Student: A loop aspartate, met by both side chain and backbone of an antibody Fv, stands out in this site on hedgehog GADD45 beta (isoform X2).

The target is: MQTVRAAVEELLVAAQHQDRLTVGVHEAATLMNVDPDCVLLCLLAQDEEQAGDAGLQLLFTLLQAFCCGYDIQVLRVSGMGRLAQLLGEPPGPEARDLHCLLVTTPPADAGETQGLVQVSSFCQELRDRGVPSVSLLER

The starting Fv is: VH: EVQLVQSGAEVKKPGSSVKVSCKASGYNFLTYDIHWVRQAPGQGLEWIGYISPYSGSTKYAQKFQGRVTLTSDKSTSTAYMELSSLRSEDTAVYYCARSGPFRFRFGVWGQGTTVTVSS VL: DIQMTQSPSSLSASVGDRVTITCRASEHIHRRLSWYQQKPGKVPKLLIYNAYKLEEGVPSRFSGSGSGTDFTLTISSLQPEDVATYYCQHDRHGTVTFGQGTRLEIK

Structure prediction before any mutation:
Amino acid sequence: MQTVRAAVEELLVAAQHQDRLTVGVHEAATLMNVDPDCVLLCLLAQDEEQAGDAGLQLLFTLLQAFCCGYDIQVLRVSGMGRLAQLLGEPPGPEARDLHCLLVTTPPADAGETQGLVQVSSFCQELRDRGVPSVSLLER
Amino acid sequence: EVQLVQSGAEVKKPGSSVKVSCKASGYNFLTYDIHWVRQAPGQGLEWIGYISPYSGSTKYAQKFQGRVTLTSDKSTSTAYMELSSLRSEDTAVYYCARSGPFRFRFGVWGQGTTVTVSS
Amino acid sequence: DIQMTQSPSSLSASVGDRVTITCRASEHIHRRLSWYQQKPGKVPKLLIYNAYKLEEGVPSRFSGSGSGTDFTLTISSLQPEDVATYYCQHDRHGTVTFGQGTRLEIK
């Protein structure tokens, strides 16, 4: 049985390969302002030590409110180190901001990934219990 | 090449049940949801609900709660709709249609299954 | 439940006419609206999704517009093969409702 963690990892790798992944808080805000209808899923990623970053928390609040208004599913993710590894981020200043990731619709009728379907089912089962979350931390 | 092929026409008596099948081909059955929509003679389209074949998760329109059961069989790529306690008002063509996750638009439809309920 | 109301219920128009069909949602659905064409004895065919995006293979004379609660399907120059019933559909909140349909005929 594939875990939701494994599904999120598969989804992210596949979405990046398919050019369906928008990475970064500012990049996400830009896409949502221009074409929110193409956004299927918004991932807000942080670890515990970042909960005290007031600037980041304000941005997450604004992004989450926007997604709620457009009926865009939000998923909270922890495990920033693993996330950087999955996406092939270089060390140092060239690394992208990974705090917000948007998954967009595929071009035309291209096949959908099993990871996205699995994450969708997970989020739908939990939607009445607040914003769903997944940890990418290995334990 | 993507197809949904439904089972044949059914004639049923009031109070009985009907089970309609929808076999998918040309795509990964587990990556899309299957919806069911019916159309009574001379009437419009009426959504019944959907099943997500990967998880088995279902959602039903309120009107059909308690009378409809949606299932799927991953090994045969087939979705099923069972409607119980049939009435003459359930006489309709029953369609299956697929959608992706998060956005329900129906680009692929089955050919329809006529269910006739008469005494 | 979000209700979808189409206007008119039926209409007749001449070949070459510009035809407009409207759909009103009982609450805000952003652009989560699709339009379908159904010819007699045929399965529904998706024309427009996201209120304005044309499905592949659909003639460019079809267009959609609107956001929020009021939506329009337009046929810029009616053709004989466009005789059909047209339905709008929303998918907000993970549920689906179709409009009651608009029957289009040629005079």
């Amino acid at each position: 049985m594939q875990t939701v963690r494994a599904a999120v990892e598969e989804l992210l790798v596949a979405a990046q390969h398919q050019d369906r992944l928008t990475v970064g808080v500012h990049e996400a805000a830009t896409l949502m302002n221009v074409d929110p209808d193409c956004v299927l899923l918004c991932l807000l990623a942080q670890d515990e030590e970042q909960a005290g970053d007031a600037g980041l928390q304000l941005l997450f609040t604004l992004l989450q409110a926007f997604c709620c208004g457009y009926d865009i599913q939000v998923l909270r993710v922890s495990g920033m180190g693993r996330l950087a590894q999955l996406l092939g981020e270089p060390p140092g200043p060239e690394a992208r901001d990974l705090h917000c990731l948007l998954v967009t619709t595929p071009p035309a009728d291209a096949g959908e990934t099993q990871g996205l379907v699995q994450v969708s089912s997970f989020c739908q089962e939990l939607r009445d219990r607040g914003v769903p979350s997944v940890s990418l931390l290995e334990r | 090449e993507v197809q949904l092929v439904q089972s044949g026409a059914e004639v049923k008596k009031p109070g009985s049940s009907v089970k309609v099948s929808c076999k998918a081909s040309g795509y990964n059955f587990l990556t899309y949801d299957i919806h069911w929509v019916r159309q009574a003679p001379g009437q419009g389209l009426e959504w019944i609900g959907y099943i997500s074949p990967y998880s088995g998760s279902t959602k039903y329109a309120q009107k059909f709660q308690g009378r409809v059961t949606l299932t799927s069989d991953k090994s045969t790529s087939t979705a099923y709709m069972e409607l119980s306690s049939l009435r003459s008002e359930d006489t309709a063509v029953y369609y299956c249609a697929r959608s992706g996750p998060f956005r329900f638009r129906f680009g692929v439809w089955g050919q329809g299954t006529t269910v006739t309920v008469s005494s | 439940d979000i209700q979808m109301t189409q206007s008119p219920s039926s209409l007749s128009a001449s070949v070459g006419d510009r035809v407009t069909i409207t759909c009103r949602a009982s609450e805000h659905i952003h652009r989560r609206l699709s339009w379908y064409q159904q010819k007699p004895g045929k399965v529904p065919k998706l024309l427009i999704y996201n209120a304005y995006k044309l499905e592949e293979g659909v003639p460019s004379r079809f267009s959609g517009s609107g956001s929020g609660t009021d939506f329009t399907l337009t046929i810029s120059s009616l053709q004989p093969e466009d005789v059909a019933t047209y339905y709008c559909q929303h998918d907000r909140h993970g549920t689906v409702t179709f409009g009651q349909g608009t029957r289009l005929e040629i005079k």

Tutor: That is target D71, which forms a salt bridge with VL R32 and a hydrogen bond with the VL H93 backbone. All structures and outcomes here are computed, not measured. Numbering is sequential along each chain, and residues without a VH or VL label are the target's.

Student: Which way does binding move with VH S55→P plus VL R31→G, R92→L and G94→E?

Tutor: It is predicted to deteriorate sharply. In the starting design, VH S55 hydrogen-bonds to S121 and VL R31 pairs with D37, and neither proline nor glycine has a side chain for those jobs. Those losses may matter, but the variant has no reliable modelled position to confirm it.

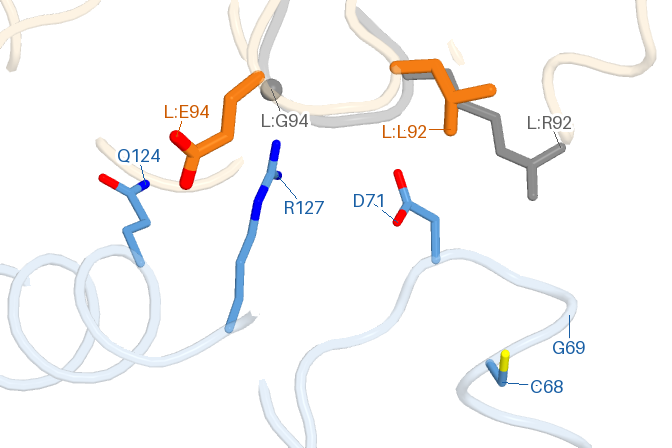
VL G94→E and R92→L are laid onto the earlier pose near target C68, G69 and D71, with old side chains gray, new ones orange and target residues blue. Here and below, any dashes link polar atoms that lie close in one sampled model; the description keeps to bonds found in a majority of the models.

Student: Might VH F102→W with VH R105→I bind more poorly?

Tutor: Yes, poorer binding is expected. VH F102, in CDR-H3, rests against L40, L41, Q73, L116 and S120, while VH R105 has no lasting contact. Tryptophan may be too bulky for this partly hydrophobic patch, though the variant's placement is uncertain.

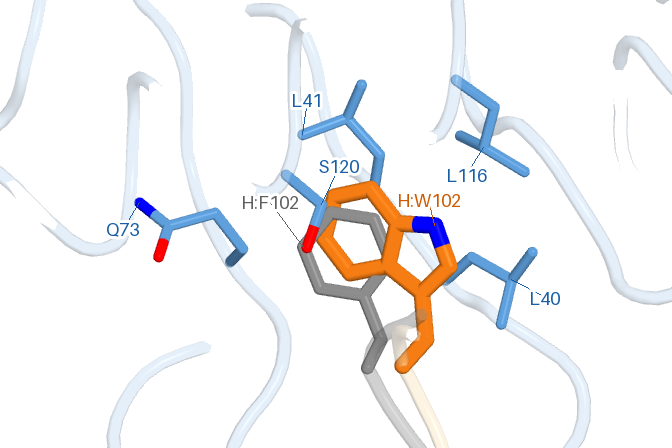
VH F102→W is shown with target L40, L41, Q73, L116 and S120.

Student: Does the variant with VH S55→T and P101→K retain less affinity?

Tutor: Yes, it is predicted to retain less. VH P101 lies against E112, L116 and V117, whereas lysine keeps only V117. VH T55 touches E125 instead of bonding to S121. A new salt bridge from VL R92 to D71 apparently fails to compensate.

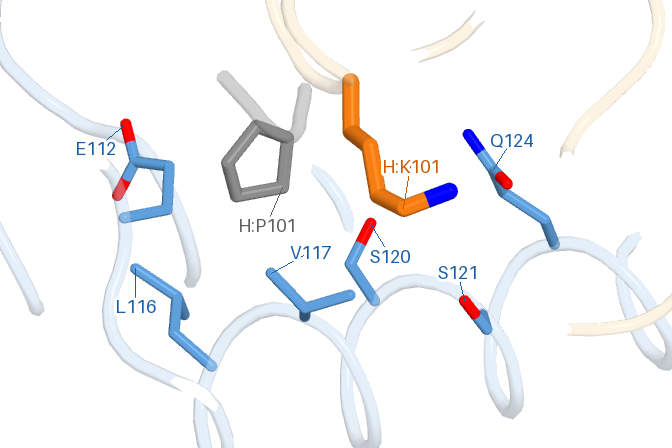
VH P101→K is shown with target E112, L116 and V117.

Student: Should VH T31→N with VL H93→G strengthen or weaken binding?

Tutor: The pair is predicted to strengthen it, and both enter the parent sequence. In CDR-H1, threonine simply leans on E112 and Q114, while asparagine's amide hydrogen-bonds to their backbones. VL G93 keeps the backbone bond to D71, which needs no side chain. The new bonds plausibly help, but neither replacement is tested alone.

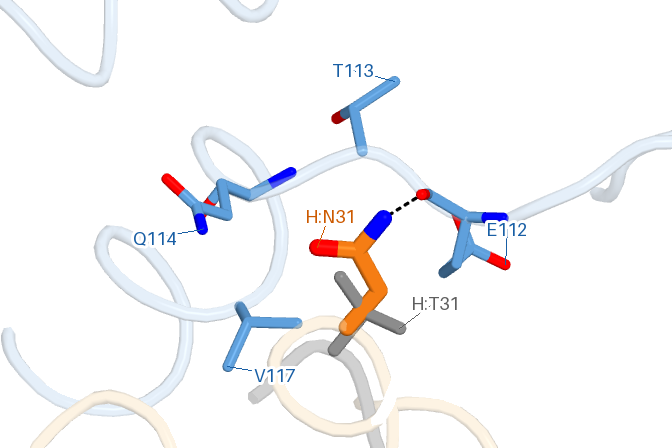
VH T31→N is shown with target E112, T113, Q114 and V117.

Student: What direction does binding take with VH N31→D, G100→Y and F102→Y, plus VL E55→L?

Tutor: Predicted binding deteriorates. VH D31 loses the backbone bonds and brings negative charge near E112, and the more polar VH Y102 leaves L40 and L116. VH Y100 newly bonds to the backbones of A108 and G111, and VL L55 reaches A108. However, the antibody shifts, losing hydrogen bonds to Q118 and Q124.

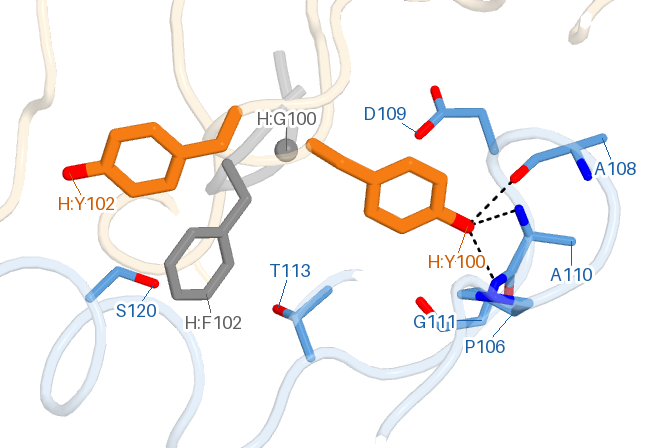
VH F102→Y and G100→Y are shown with target P106, A108, G111, T113 and S120.

Student: Would you expect poorer binding from VH S57→W with VH R103→S?

Tutor: Yes, far poorer binding is expected. VH R103 bonds to the V39 backbone and lies along L40, which the short serine only grazes. VH W57 gains contact with Q124 and R127, but that seems a poor trade for arginine's reach.

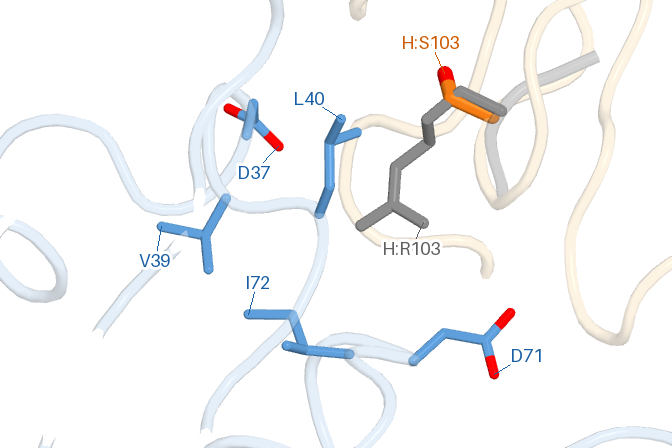
VH R103→S is shown with target V39, L40 and D71.

Student: Does VH R103→F with VL G93→Q leave less affinity than the parent sequence has?

Tutor: Yes, much less, by prediction. The variant cannot be placed with confidence, so its contacts are unknown. Phenylalanine offers bulk but cannot reproduce arginine's hydrogen bond to V39. Glutamine might also disturb the CDR-L3 backbone beside D71.

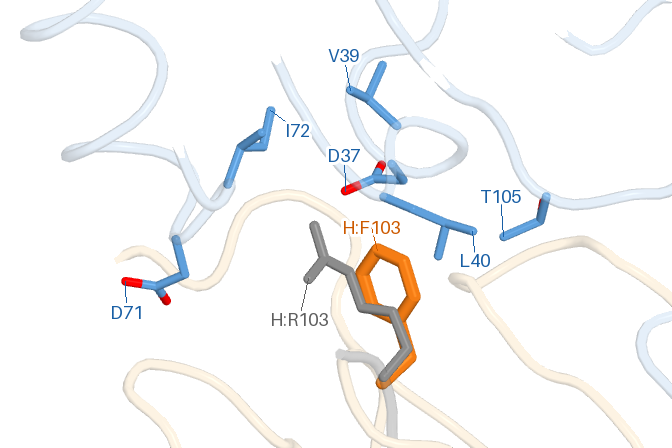
VH R103→F is shown with target D37, V39, L40 and D71.

Student: Do VH S57→E, G100→R and F102→L, with VL G94→Y, strengthen or weaken binding?

Tutor: They are predicted to strengthen it, and all join the parent sequence. Where glycine made no steady contact, VH R100 touches P106, bonds to the P107 and A110 backbones and forms a salt bridge with E112. VH E57 pairs with R127, and VL Y94 bonds to the D71 backbone. VH L102 keeps L40, Q73 and S120 but gives up L116. Matching charges may outweigh the lost bonds to S121 and Q124, although the credit belongs to the set.

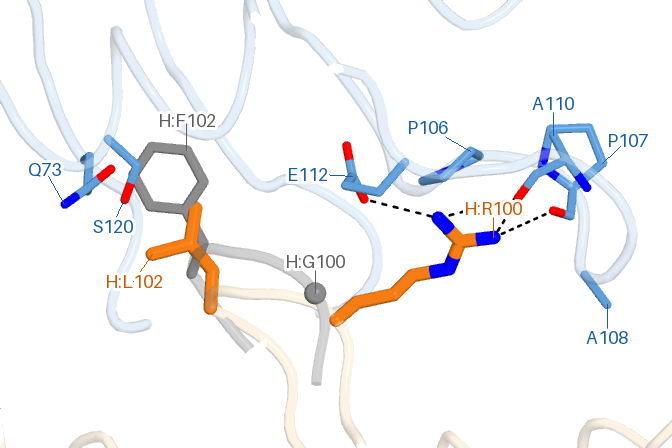
VH F102→L and G100→R are shown with target Q73, P106, P107, A110, E112 and S120.

Student: How does binding change with VH Y32→N and VL Y49→I?

Tutor: It declines in the prediction. VH Y32 rests on E112 and bonds to its backbone. The smaller asparagine does neither, and the VH R100 salt bridge disappears too, suggesting that the ring supports its neighbours. Framework residue VL Y49 has only a glancing contact with A108 to lose.

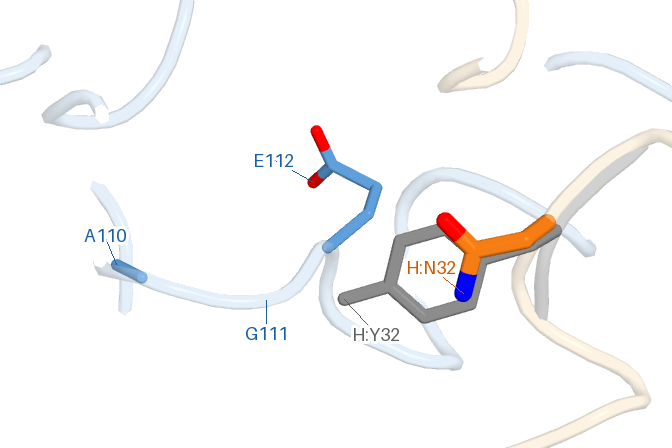
VH Y32→N is shown with target A110, G111 and E112.

Student: Might VH N31→F and L102→M, with VL R31→Y and R32→E, bind more poorly?

Tutor: Yes, much poorer binding is expected, and no dependable arrangement emerges. In the parent sequence, these CDR-L1 arginines face acidic D37 and D71, so glutamate could turn attraction into repulsion. VH F31 also lacks the amide that bonds to the E112 backbone.

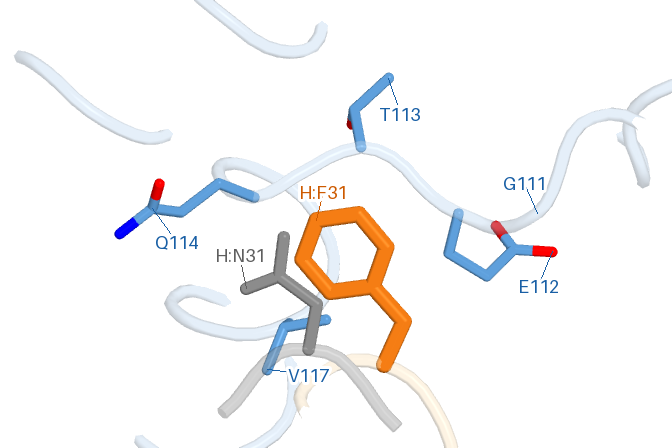
VH N31→F is shown with target E112, Q114 and V117.

Student: Does the variant with VH D33→Y and S52→N retain less affinity?

Tutor: No, it is predicted to hold more, and it becomes the parent sequence. In CDR-H2, VH N52 hydrogen-bonds to S121, where the shorter serine had no stable contact. VH E57 gains a bond to Q124, and VH P101 meets V117. VH position 33 has no steady target contact before or after, so contacts do not explain any part it plays.

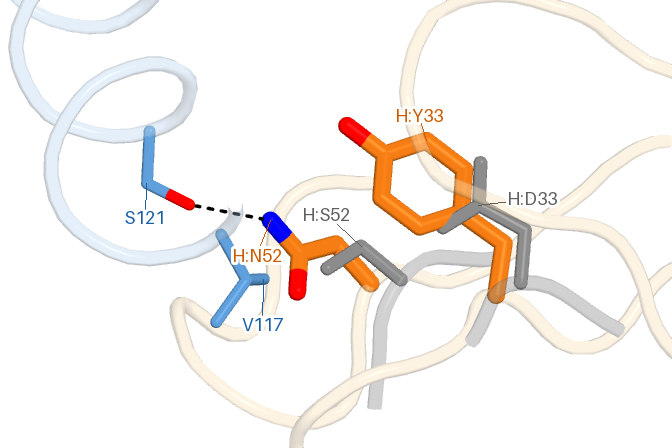
VH S52→N and D33→Y are shown with target V117 and S121.

Student: Is VH S55→N with VH L102→F likely to strengthen or weaken binding?

Tutor: It is predicted to weaken it greatly. Phenylalanine regains L116, VH N55 bonds to E125, and other bonds form to S120 and Q124. Meanwhile VH E57 loses its bond to Q124, and VH R103 and VL R32 lose theirs to the D71 and Y70 backbones. With gains as well as losses, the contacts do not readily explain so large a drop.

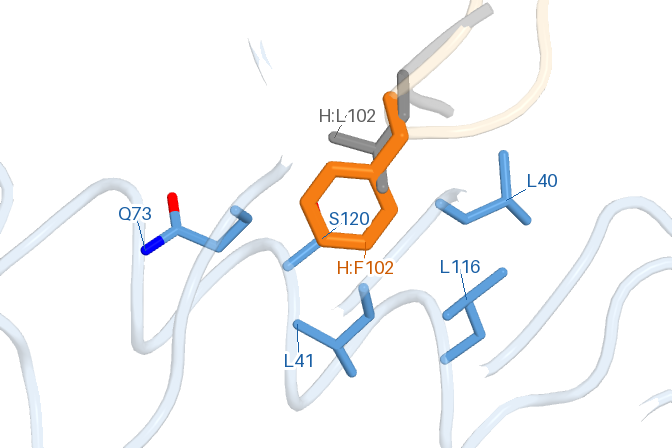
VH L102→F is shown with target L40, L41, Q73, L116 and S120.

Student: Which way does binding go with VH Y32→L and VL R32→G?

Tutor: Steeply downward, in the prediction. There is no trustworthy structure for this variant, but glycine cannot keep the salt bridge to D71, and leucine lacks tyrosine's ring and hydroxyl beside E112. Separate parts of the interface probably suffer together.

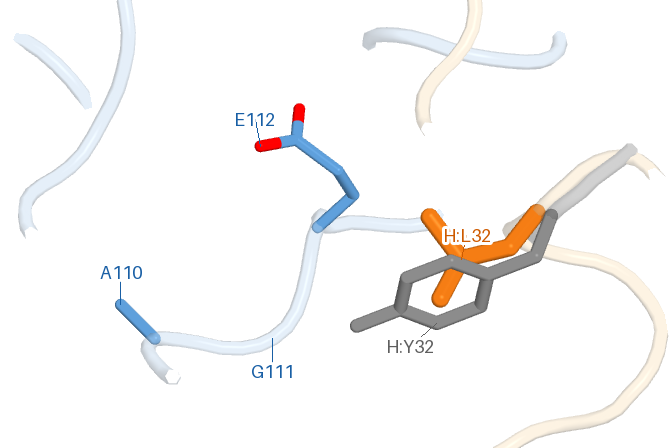
VH Y32→L is shown with target A110, G111 and E112.

Student: Might VH Y32→R with VL E56→F bind more poorly?

Tutor: Yes, far poorer binding is expected. Arginine still touches E112, but it forms no salt bridge and loses tyrosine's backbone bond. VH R100 also lets go of A110, while VL position 56 has no steady contact either way. An opposite charge nearby seems insufficient without suitable geometry.

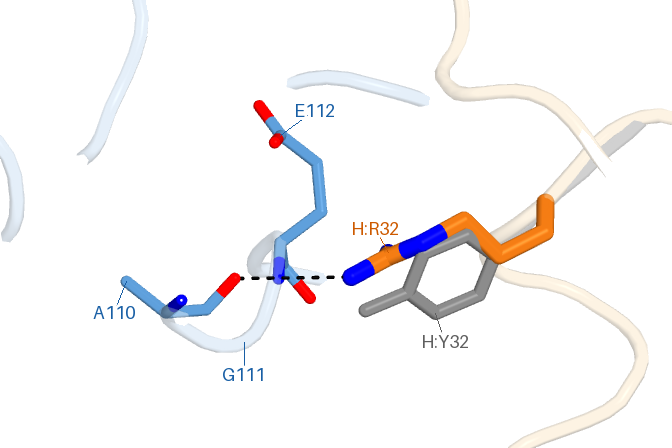
VH Y32→R is shown with target A110, G111 and E112.

Student: Which design comes out best overall?

Tutor: The one carrying VH T31→N, D33→Y, S52→N, S57→E, G100→R and F102→L, with VL H93→G and G94→Y. Its predicted binding is far better than the starting design's, and its interface is confidently modelled.

Its sequence is: VH: EVQLVQSGAEVKKPGSSVKVSCKASGYNFLNYYIHWVRQAPGQGLEWIGYINPYSGETKYAQKFQGRVTLTSDKSTSTAYMELSSLRSEDTAVYYCARSRPLRFRFGVWGQGTTVTVSS VL: DIQMTQSPSSLSASVGDRVTITCRASEHIHRRLSWYQQKPGKVPKLLIYNAYKLEEGVPSRFSGSGSGTDFTLTISSLQPEDVATYYCQHDRGYTVTFGQGTRLEIK

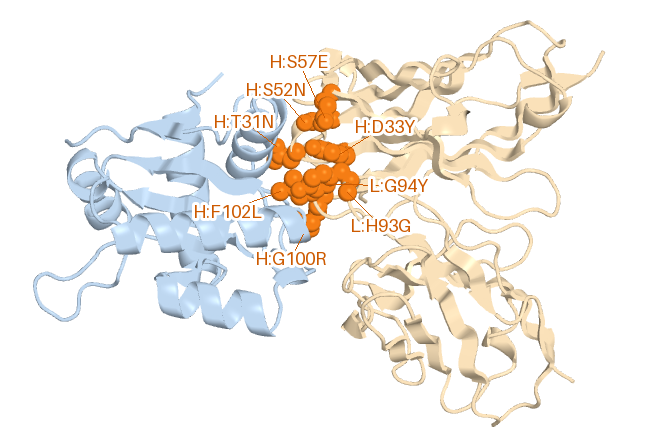
The final complex shows the target in pale blue and the binder in pale orange, with side chains that differ from the start as orange spheres.

Student: What does this target want from a binder?

Tutor: Around D71, the predictions favor positive charge and backbone hydrogen bonds, supplied by VL R32, R92, G93 and Y94, with VH R103 also reaching V39 and VL R31 beside D37. At E112, they favor an amide at VH 31, tyrosine at VH 32 and arginine at VH 100. Compact nonpolar VH P101 and L102 suit V117 and L40, while polar VH N52 and E57 meet S121 and Q124.

They disfavor variants that replace VH Y32, S55 or R103, remove the CDR-L1 arginines, or put tryptophan or tyrosine at VH 102. Every variant combines replacements, so each preference at a single position remains an inference.